The starting design, a 118-residue nanobody, had no reliably predicted way of sitting on its target, a DUF3630 family protein from Vibrio.

Target sequence: MTSPCIVTMDLHRYLAEQERLDSVLDALDSITKEVTEDLLHYNEVRIGSQRWAFDDVLSVAFETEEFCDICKALAQSTTEPERFLAQRTRYQYMIEAAAEALASTLAERIFHLRKHGGYYHD

Starting nanobody: EVQLVESGGGLVQPGGSLRLSCAASGFPFSIFYMSWVRQAPGKGLEWIGRINRGGSTLYNPSLQSLVTISRDNSKNTLYLQMNSLRAEDTATYYCARGPGRRRLRDYWGQGTTVTVSS

The predicted pose of the binder on its target:
Amino acid sequence: MTSPCIVTMDLHRYLAEQERLDSVLDALDSITKEVTEDLLHYNEVRIGSQRWAFDDVLSVAFETEEFCDICKALAQSTTEPERFLAQRTRYQYMIEAAAEALASTLAERIFHLRKHGGYYHD
Amino acid sequence: EVQLVESGGGLVQPGGSLRLSCAASGFPFSIFYMSWVRQAPGKGLEWIGRINRGGSTLYNPSLQSLVTISRDNSKNTLYLQMNSLRAEDTATYYCARGPGRRRLRDYWGQGTTVTVSS
Repeated sequence: MTSPCIVTMDLHRYLAEQERLDSVLDALDSITKEVTEDLLHYNEVRIGSQRWAFDDVLSVAFETEEFCDICKALAQSTTEPERFLAQRTRYQYMIEAAAEALASTLAERIFHLRKHGGYYHD
Repeated sequence: EVQLVESGGGLVQPGGSLRLSCAASGFPFSIFYMSWVRQAPGKGLEWIGRINRGGSTLYNPSLQSLVTISRDNSKNTLYLQMNSLRAEDTATYYCARGPGRRRLRDYWGQGTTVTVSS
């Protein structure tokens, strides 16, 4: 056991804060992954009285011009399989990115709810 | 492809200030949380803070008084302002996509090195 006189109150507080921060970051990452998978599998995510689903993922994706362009290109590529598949790949990437972006936004609220007894304001 | 390129590092005297930049491309920057982390020589990674898509920030409590994170979505650029720099702030500074530390799933840049020395 290390001697208590090597660790000052300020150093002890600093190390405890860094460990707590690491735990928070790990929890946020885990919640983000969990919510991303729920959204991509068309499950609802509920936070208090609010709900979030795949239609919200689409709303996030449509905030970008790139997603609008992908959707137009898909509609225009019905007779050229290579062109269609390339746009499907871009579409899938954008949906996954949008789902992760939304999940990251929600994870902080979910983490807070889990730490503070299960209630969250609308 | 996702790219994050940090810049603005260099040699600075103790007590000085420095602003780091992170140029992002290959993903829809404006909808993502972005983070800064650093690694001092021979040490582990230290999370500095993150900024959400609307500009709201959360910082490592031990660094909160020394750093400010901001973003310019029209330029796809993330910023880290550091003030009152000390020798212990010598590190390689990385930007990352996402609110927390990530390995290969969260893309990190190559880093920019800050050296605080007289």

All structures and outcomes here came from computation, not from measurement. Residues are numbered sequentially along each chain, without an antibody numbering scheme.

## Step 1: position 31

Swapping isoleucine 31 to histidine, in the binder's CDR1 loop, decreased predicted affinity. Neither version settled convincingly on the target, so no contacts explained the difference. The starting design remained the baseline, the best design so far.

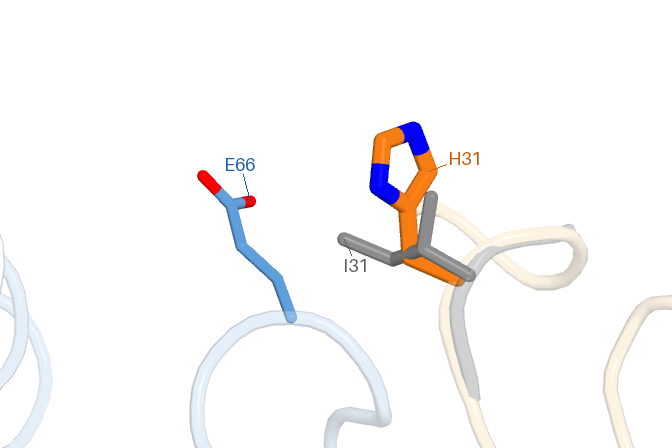
Isoleucine 31 (gray) to histidine (orange) near target Glu66 (blue), with the old binder laid onto the new pose. These views use one predicted model apiece and draw its polar contacts as dashes; the description keeps to bonds found in a majority of the models.

## Step 2: positions 33 and 102

Tyrosine 33 to phenylalanine in CDR1, together with arginine 102 to phenylalanine in CDR3, outperformed the baseline in silico, and both were kept. A defined pose emerged, with Phe33 against target Ser104, Thr105 and Glu108, while Phe102 found no consistent partner. Shedding a hydroxyl may have made ring 33 easier to bury, but neither swap could be credited alone.

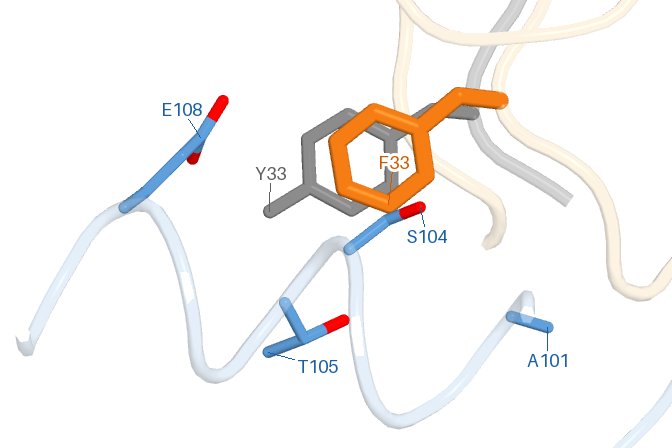
Tyrosine 33 to phenylalanine, with target Ala101, Ser104, Thr105 and Glu108.

## Step 3: position 32

Predicted binding was stronger after swapping phenylalanine 32 to leucine, which joined the baseline. Leucine kept the ring's contacts with target Ala97 and Glu100 and added Ala101, while binder Ile31 reached target Thr64. Alanines leave a helix surface shallow, and a smaller aliphatic side chain may have let CDR1 lie closer to it.

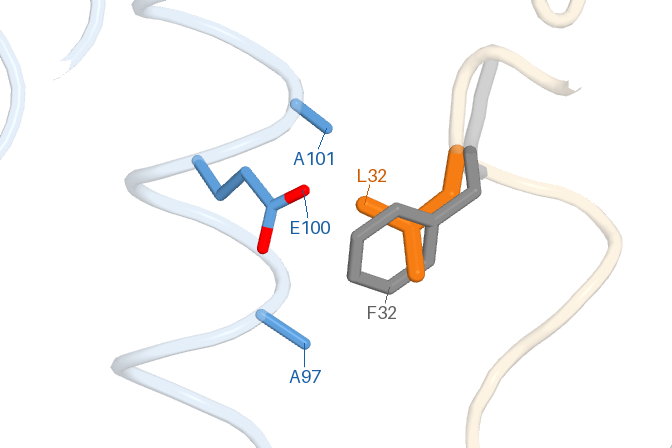
Phenylalanine 32 to leucine, with target Ala97, Glu100 and Ala101.

## Step 4: position 32

Leucine 32 to arginine was predicted to be very harmful, so leucine stayed. Its packing on target Ala97, Glu100 and Ala101 gave way to an uncertain pose. Despite the nearby glutamate, a long, charged side chain probably suited the alanines poorly.

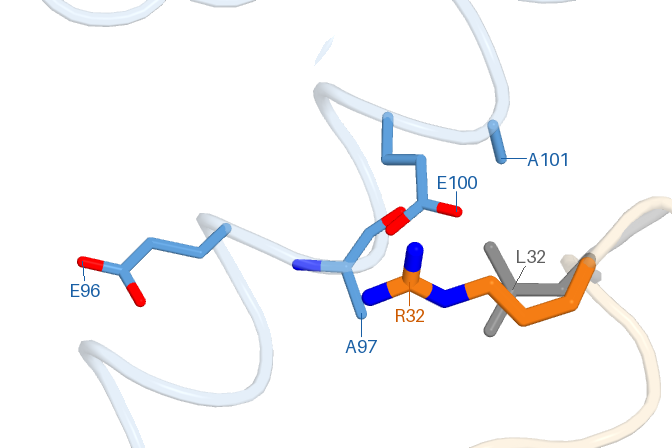
Leucine 32 to arginine, overlaid on the earlier pose, with target Glu96, Ala97, Glu100 and Ala101.

## Step 5: position 98

With glycine 98 to asparagine, in CDR3, predicted affinity decreased sharply, and glycine was retained. It had only grazed target Glu100, yet the variant could not be placed reliably. Glycine fits tight spaces and unusual backbone angles, and the loop may have needed either property.

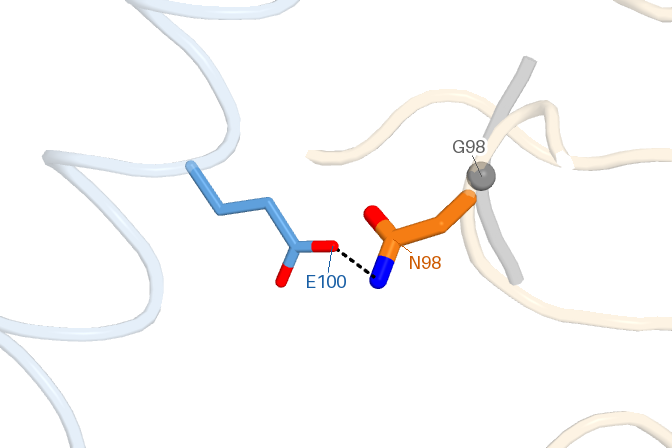
Glycine 98 to asparagine, beside target Glu100.

## Step 6: position 28

Changing proline 28 to isoleucine, in CDR1, was expected to give a much weaker binder and was dropped. Proline had rested on target Met94 and Ala97; with isoleucine, no clear pose remained. Both are nonpolar, which suggested that proline's shape or rigidity mattered.

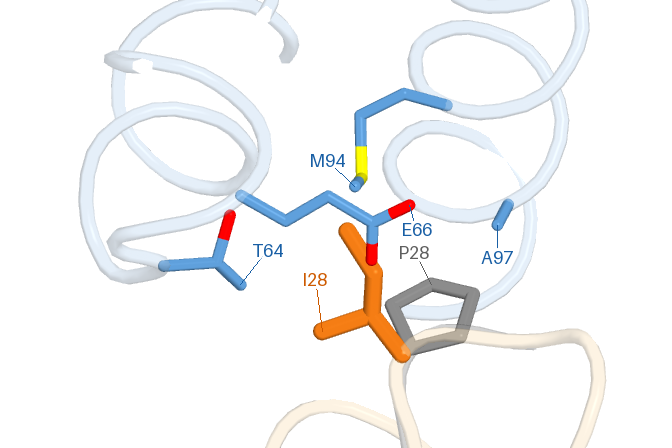
Proline 28 to isoleucine, overlaid on the earlier pose, with target Thr64, Glu66, Met94 and Ala97.

## Step 7: position 53

Arginine 53 to phenylalanine, in CDR2, greatly underperformed in silico, leaving the baseline unchanged. Arginine had lain against target Val60 and formed a salt bridge with Glu63. A phenyl ring can pack but cannot pair with a charge, a plausible reason why the placement became uncertain.

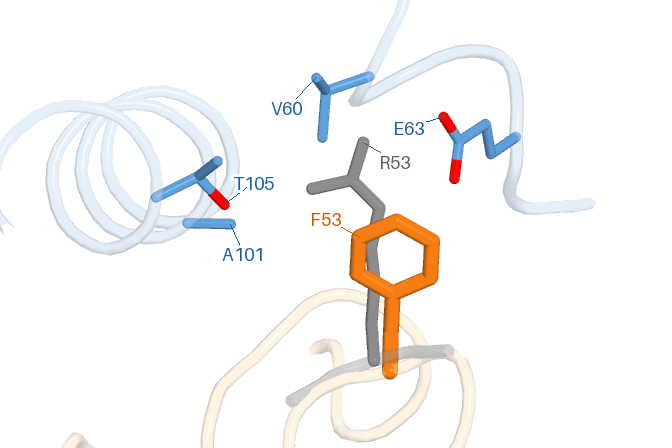
Arginine 53 to phenylalanine, overlaid on the earlier pose, with target Val60, Glu63, Ala101 and Thr105.

## Step 8: position 28

Swapping proline 28 to valine made predicted binding much weaker, so proline stayed. Valine still touched target Met94 but traded Ala97 for Thr64. Farther away, binder Pro61 met target Leu21 and binder Arg101 lost its packing on Leu25, suggesting that the whole nanobody had shifted.

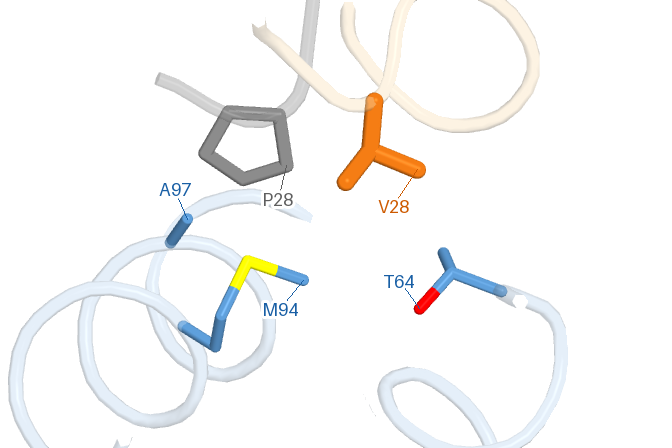
Proline 28 to valine, with target Thr64, Met94 and Ala97.

## Step 9: position 97

Arginine 97 to histidine, in CDR3, was predicted to be harmless but no real gain, and was not adopted. The salt bridge to target Glu100 vanished, and histidine found no lasting contact. Binder Pro28 moved from target Ala97 to Tyr93, and binder Leu32 lost Glu100 and Ala101. The bridge therefore appeared dispensable.

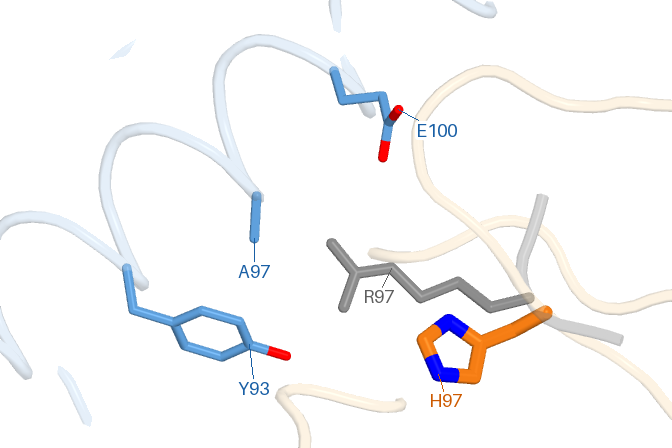
Arginine 97 to histidine, with target Tyr93, Ala97 and Glu100.

## Step 10: position 32

Predicted affinity decreased steeply with leucine 32 to tryptophan, which was discarded. Leucine had fitted against target Ala97, Glu100 and Ala101, whereas this variant had no dependable pose. As with the original phenylalanine, the ring may have been too bulky for the site.

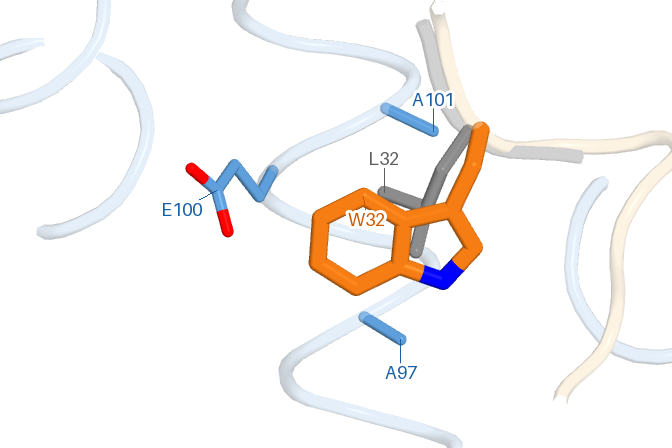
Leucine 32 to tryptophan, with target Ala97, Glu100 and Ala101.

## Step 11: positions 50 and 97

Arginine 50 to tyrosine in CDR2, paired with arginine 97 to lysine, left predicted affinity about the same, and neither was kept. Tyr50 replaced a salt bridge to target Glu108 with a hydrogen bond and packing, and also touched Leu28. Lys97 lost the bridge to target Glu100 and only brushed Tyr93.

Elsewhere, binder Pro28, Asn52 and Arg53 gained contacts with target Tyr93, Glu108 and Ala101, respectively. Binder Leu32 left target Ala97 and Glu100, and binder Ser62 lost a hydrogen bond to Gln18. These gains and losses may have cancelled out.

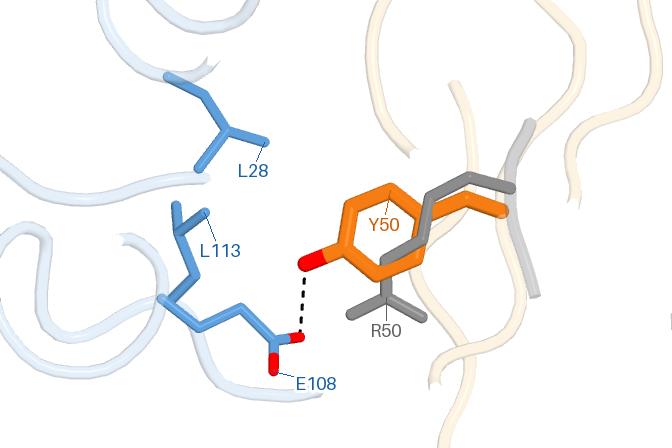
Arginine 50 to tyrosine, with target Leu28, Glu108 and Leu113.

## Step 12: position 31

Isoleucine 31 to phenylalanine was predicted to be very harmful and was rejected. Isoleucine had nestled among target Val60, Thr64, Ala98 and Ala101. The variant lacked a clear placement, perhaps because a broad, rigid ring could not fit that niche.

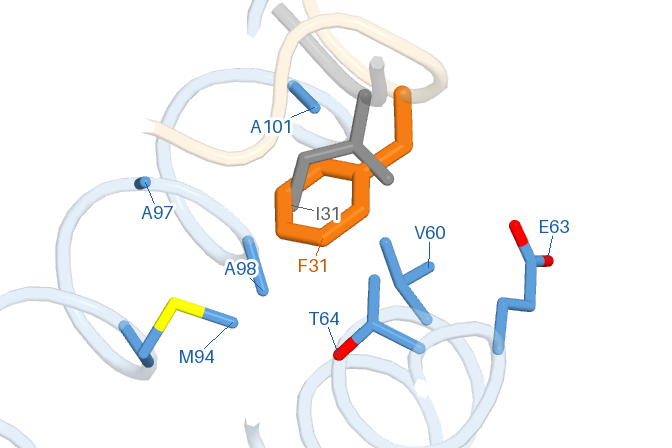
Isoleucine 31 to phenylalanine, with target residues including Val60, Thr64, Ala98 and Ala101.

## Step 13: position 28

The design carrying proline 28 to tryptophan was expected to be a far weaker binder, and the baseline stood. Proline's seat on target Met94 and Ala97 gave way to an unresolved pose. Nonpolar replacements of quite different sizes had fared poorly, pointing toward a role for proline's compact, backbone-constraining ring.

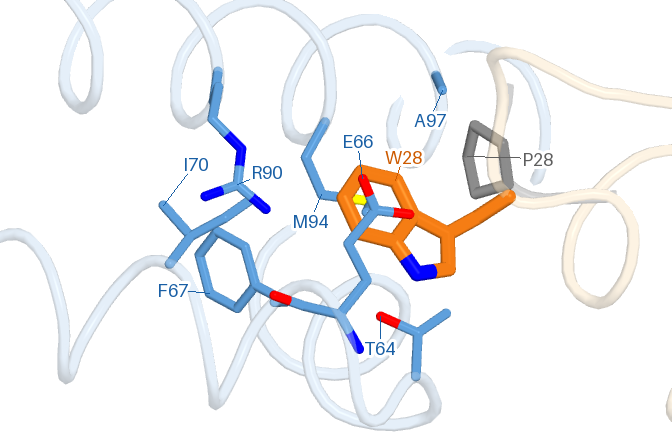
Proline 28 to tryptophan, overlaid on the earlier pose, with target residues including Thr64, Phe67, Met94 and Ala97.

## Step 14: position 98

Glycine 98 to alanine underperformed in silico and was set aside. The faint touch on target Glu100 disappeared. The backbone of binder Gly100 gained a hydrogen bond to target Asp29, but binder Leu32, Phe33 and Arg101 lost their packing on target Glu100, Thr105 and Leu25, respectively. Even a methyl group seemed to disturb the fit, although it cost less than asparagine.

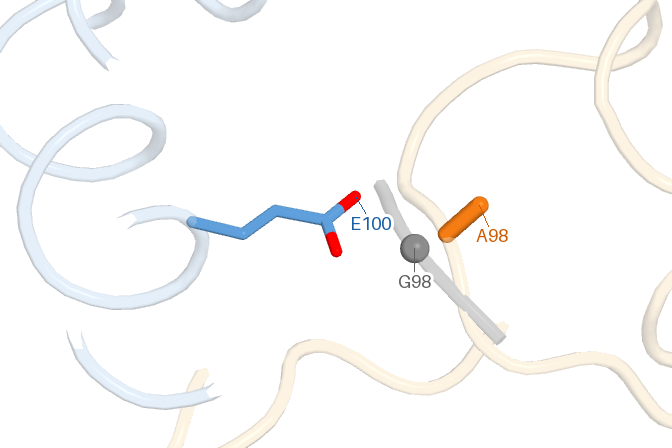
Glycine 98 to alanine, beside target Glu100.

## Step 15: position 32

After the swap of leucine 32 to lysine, predicted binding was far weaker, so leucine remained. No trustworthy pose replaced the fit against target Ala97, Glu100 and Ala101. The result echoed arginine, suggesting that compact nonpolar packing mattered more here than a charge opposite the glutamate.

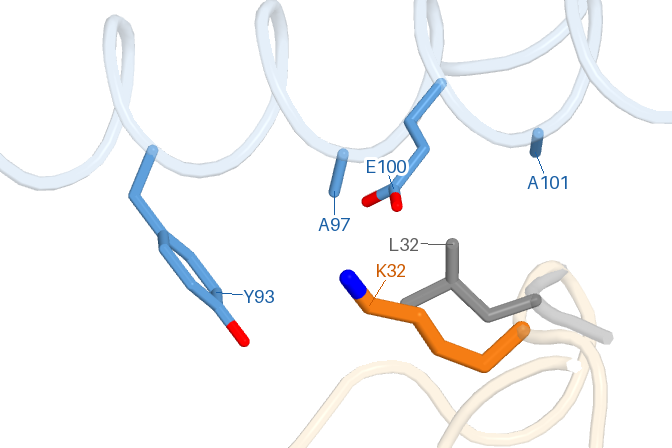
Leucine 32 to lysine, with target Tyr93, Ala97, Glu100 and Ala101.

## Step 16: position 99

Proline 99 to histidine, in CDR3, increased predicted affinity and entered the baseline. Proline had only skimmed target Ser104; histidine packed against Ser104 and Glu108 and hydrogen-bonded to the latter. A ring able to donate a hydrogen bond suits this polar, acidic patch. That gain apparently outweighed the loss of binder Glu46 and Ser62 contacts with target Tyr14, and of the hydrogen bond from binder Asn60 to target Gln18.

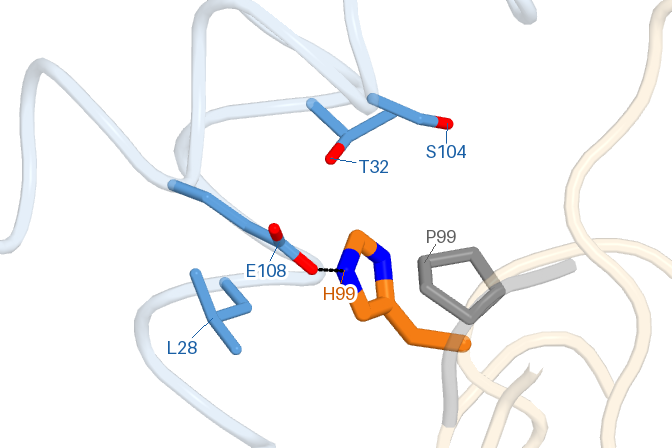
Proline 99 to histidine, with target Leu28, Thr32, Ser104 and Glu108.

## Step 17: position 97

Arginine 97 to tyrosine was predicted to be harmful, and arginine stayed. Hydrogen bonding and packing replaced the salt bridge to target Glu100. The framework contacts with target Tyr14 and Gln18 returned, but binder Ile31 lost target Ala101 and binder Leu32 lost Glu100. Since histidine had been tolerated on the earlier baseline, tyrosine's bulk was a likelier cause than the missing bridge, though the contacts did not settle this.

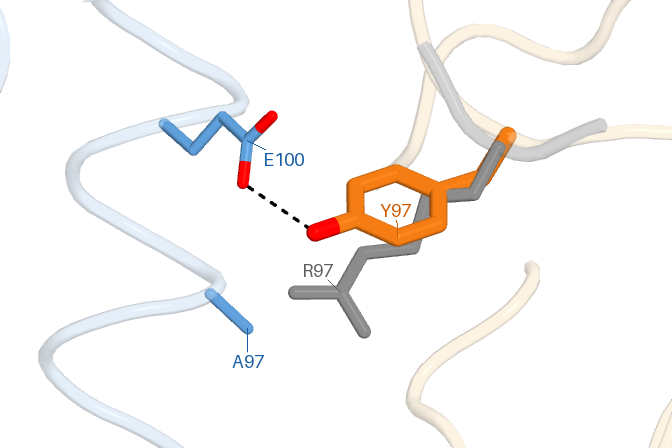
Arginine 97 to tyrosine, with target Ala97 and Glu100.

## Step 18: positions 33 and 97

Combining phenylalanine 33 to methionine with arginine 97 to tyrosine weakened predicted binding, and neither was carried forward. Met33 kept target Ser104 but lacked the ring's reach to Thr105 and Glu108. Tyr97 leaned on target Glu100 without a salt bridge, and binder Leu32 lost that residue. Tyrosine alone had already underperformed, so methionine's share was unclear.

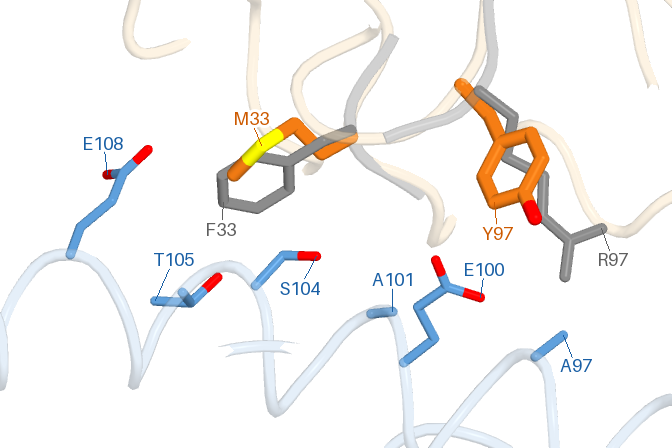
Phenylalanine 33 to methionine and arginine 97 to tyrosine, with target residues including Glu100, Ser104, Thr105 and Glu108.

## The design and its interface

The best design came from step 16 and far outperformed the start in silico. It carried Leu32, Phe33, His99 and Phe102, and its interface was confidently predicted.

Final nanobody: EVQLVESGGGLVQPGGSLRLSCAASGFPFSILFMSWVRQAPGKGLEWIGRINRGGSTLYNPSLQSLVTISRDNSKNTLYLQMNSLRAEDTATYYCARGHGRFRLRDYWGQGTTVTVSS

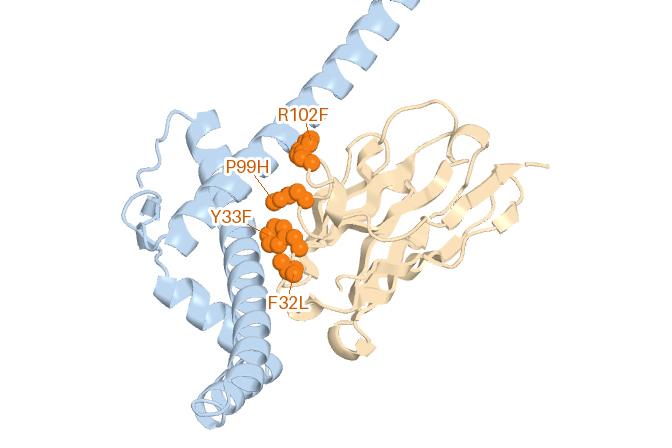
The final complex, with the target pale blue, the binder pale orange and side chains that differ from the start as orange spheres.

The predictions favored a closely fitted, nonpolar CDR1 against this largely helical site. That meant proline at 28 on target Met94 and Ala97, isoleucine at 31 among Val60, Thr64, Ala98 and Ala101, and leucine at 32 over Ala97, Glu100 and Ala101. Around target Ser104 and Glu108, they favored a hydrogen-bonding histidine at 99 alongside Phe33. That phenylalanine's benefit was never separated from that of binder Phe102, which ended up against target Asp29.

Binder arginines met the surrounding target acids: Arg53 with Glu63, Arg50 with Glu108, Arg97 with Glu100, and Arg101 with Asp22 and Asp26. The predictions favored keeping Arg53, while tolerating histidine at 97, or tyrosine at 50 together with lysine at 97. Arg101 went untested, as did framework Trp47 and Asn60, both on target Leu21.

The changes to avoid, by these predictions, were replacing Pro28, adding a side chain at Gly98, putting a positive charge at 32, placing aromatic rings at 31, 32 or 53, and using tyrosine at 97.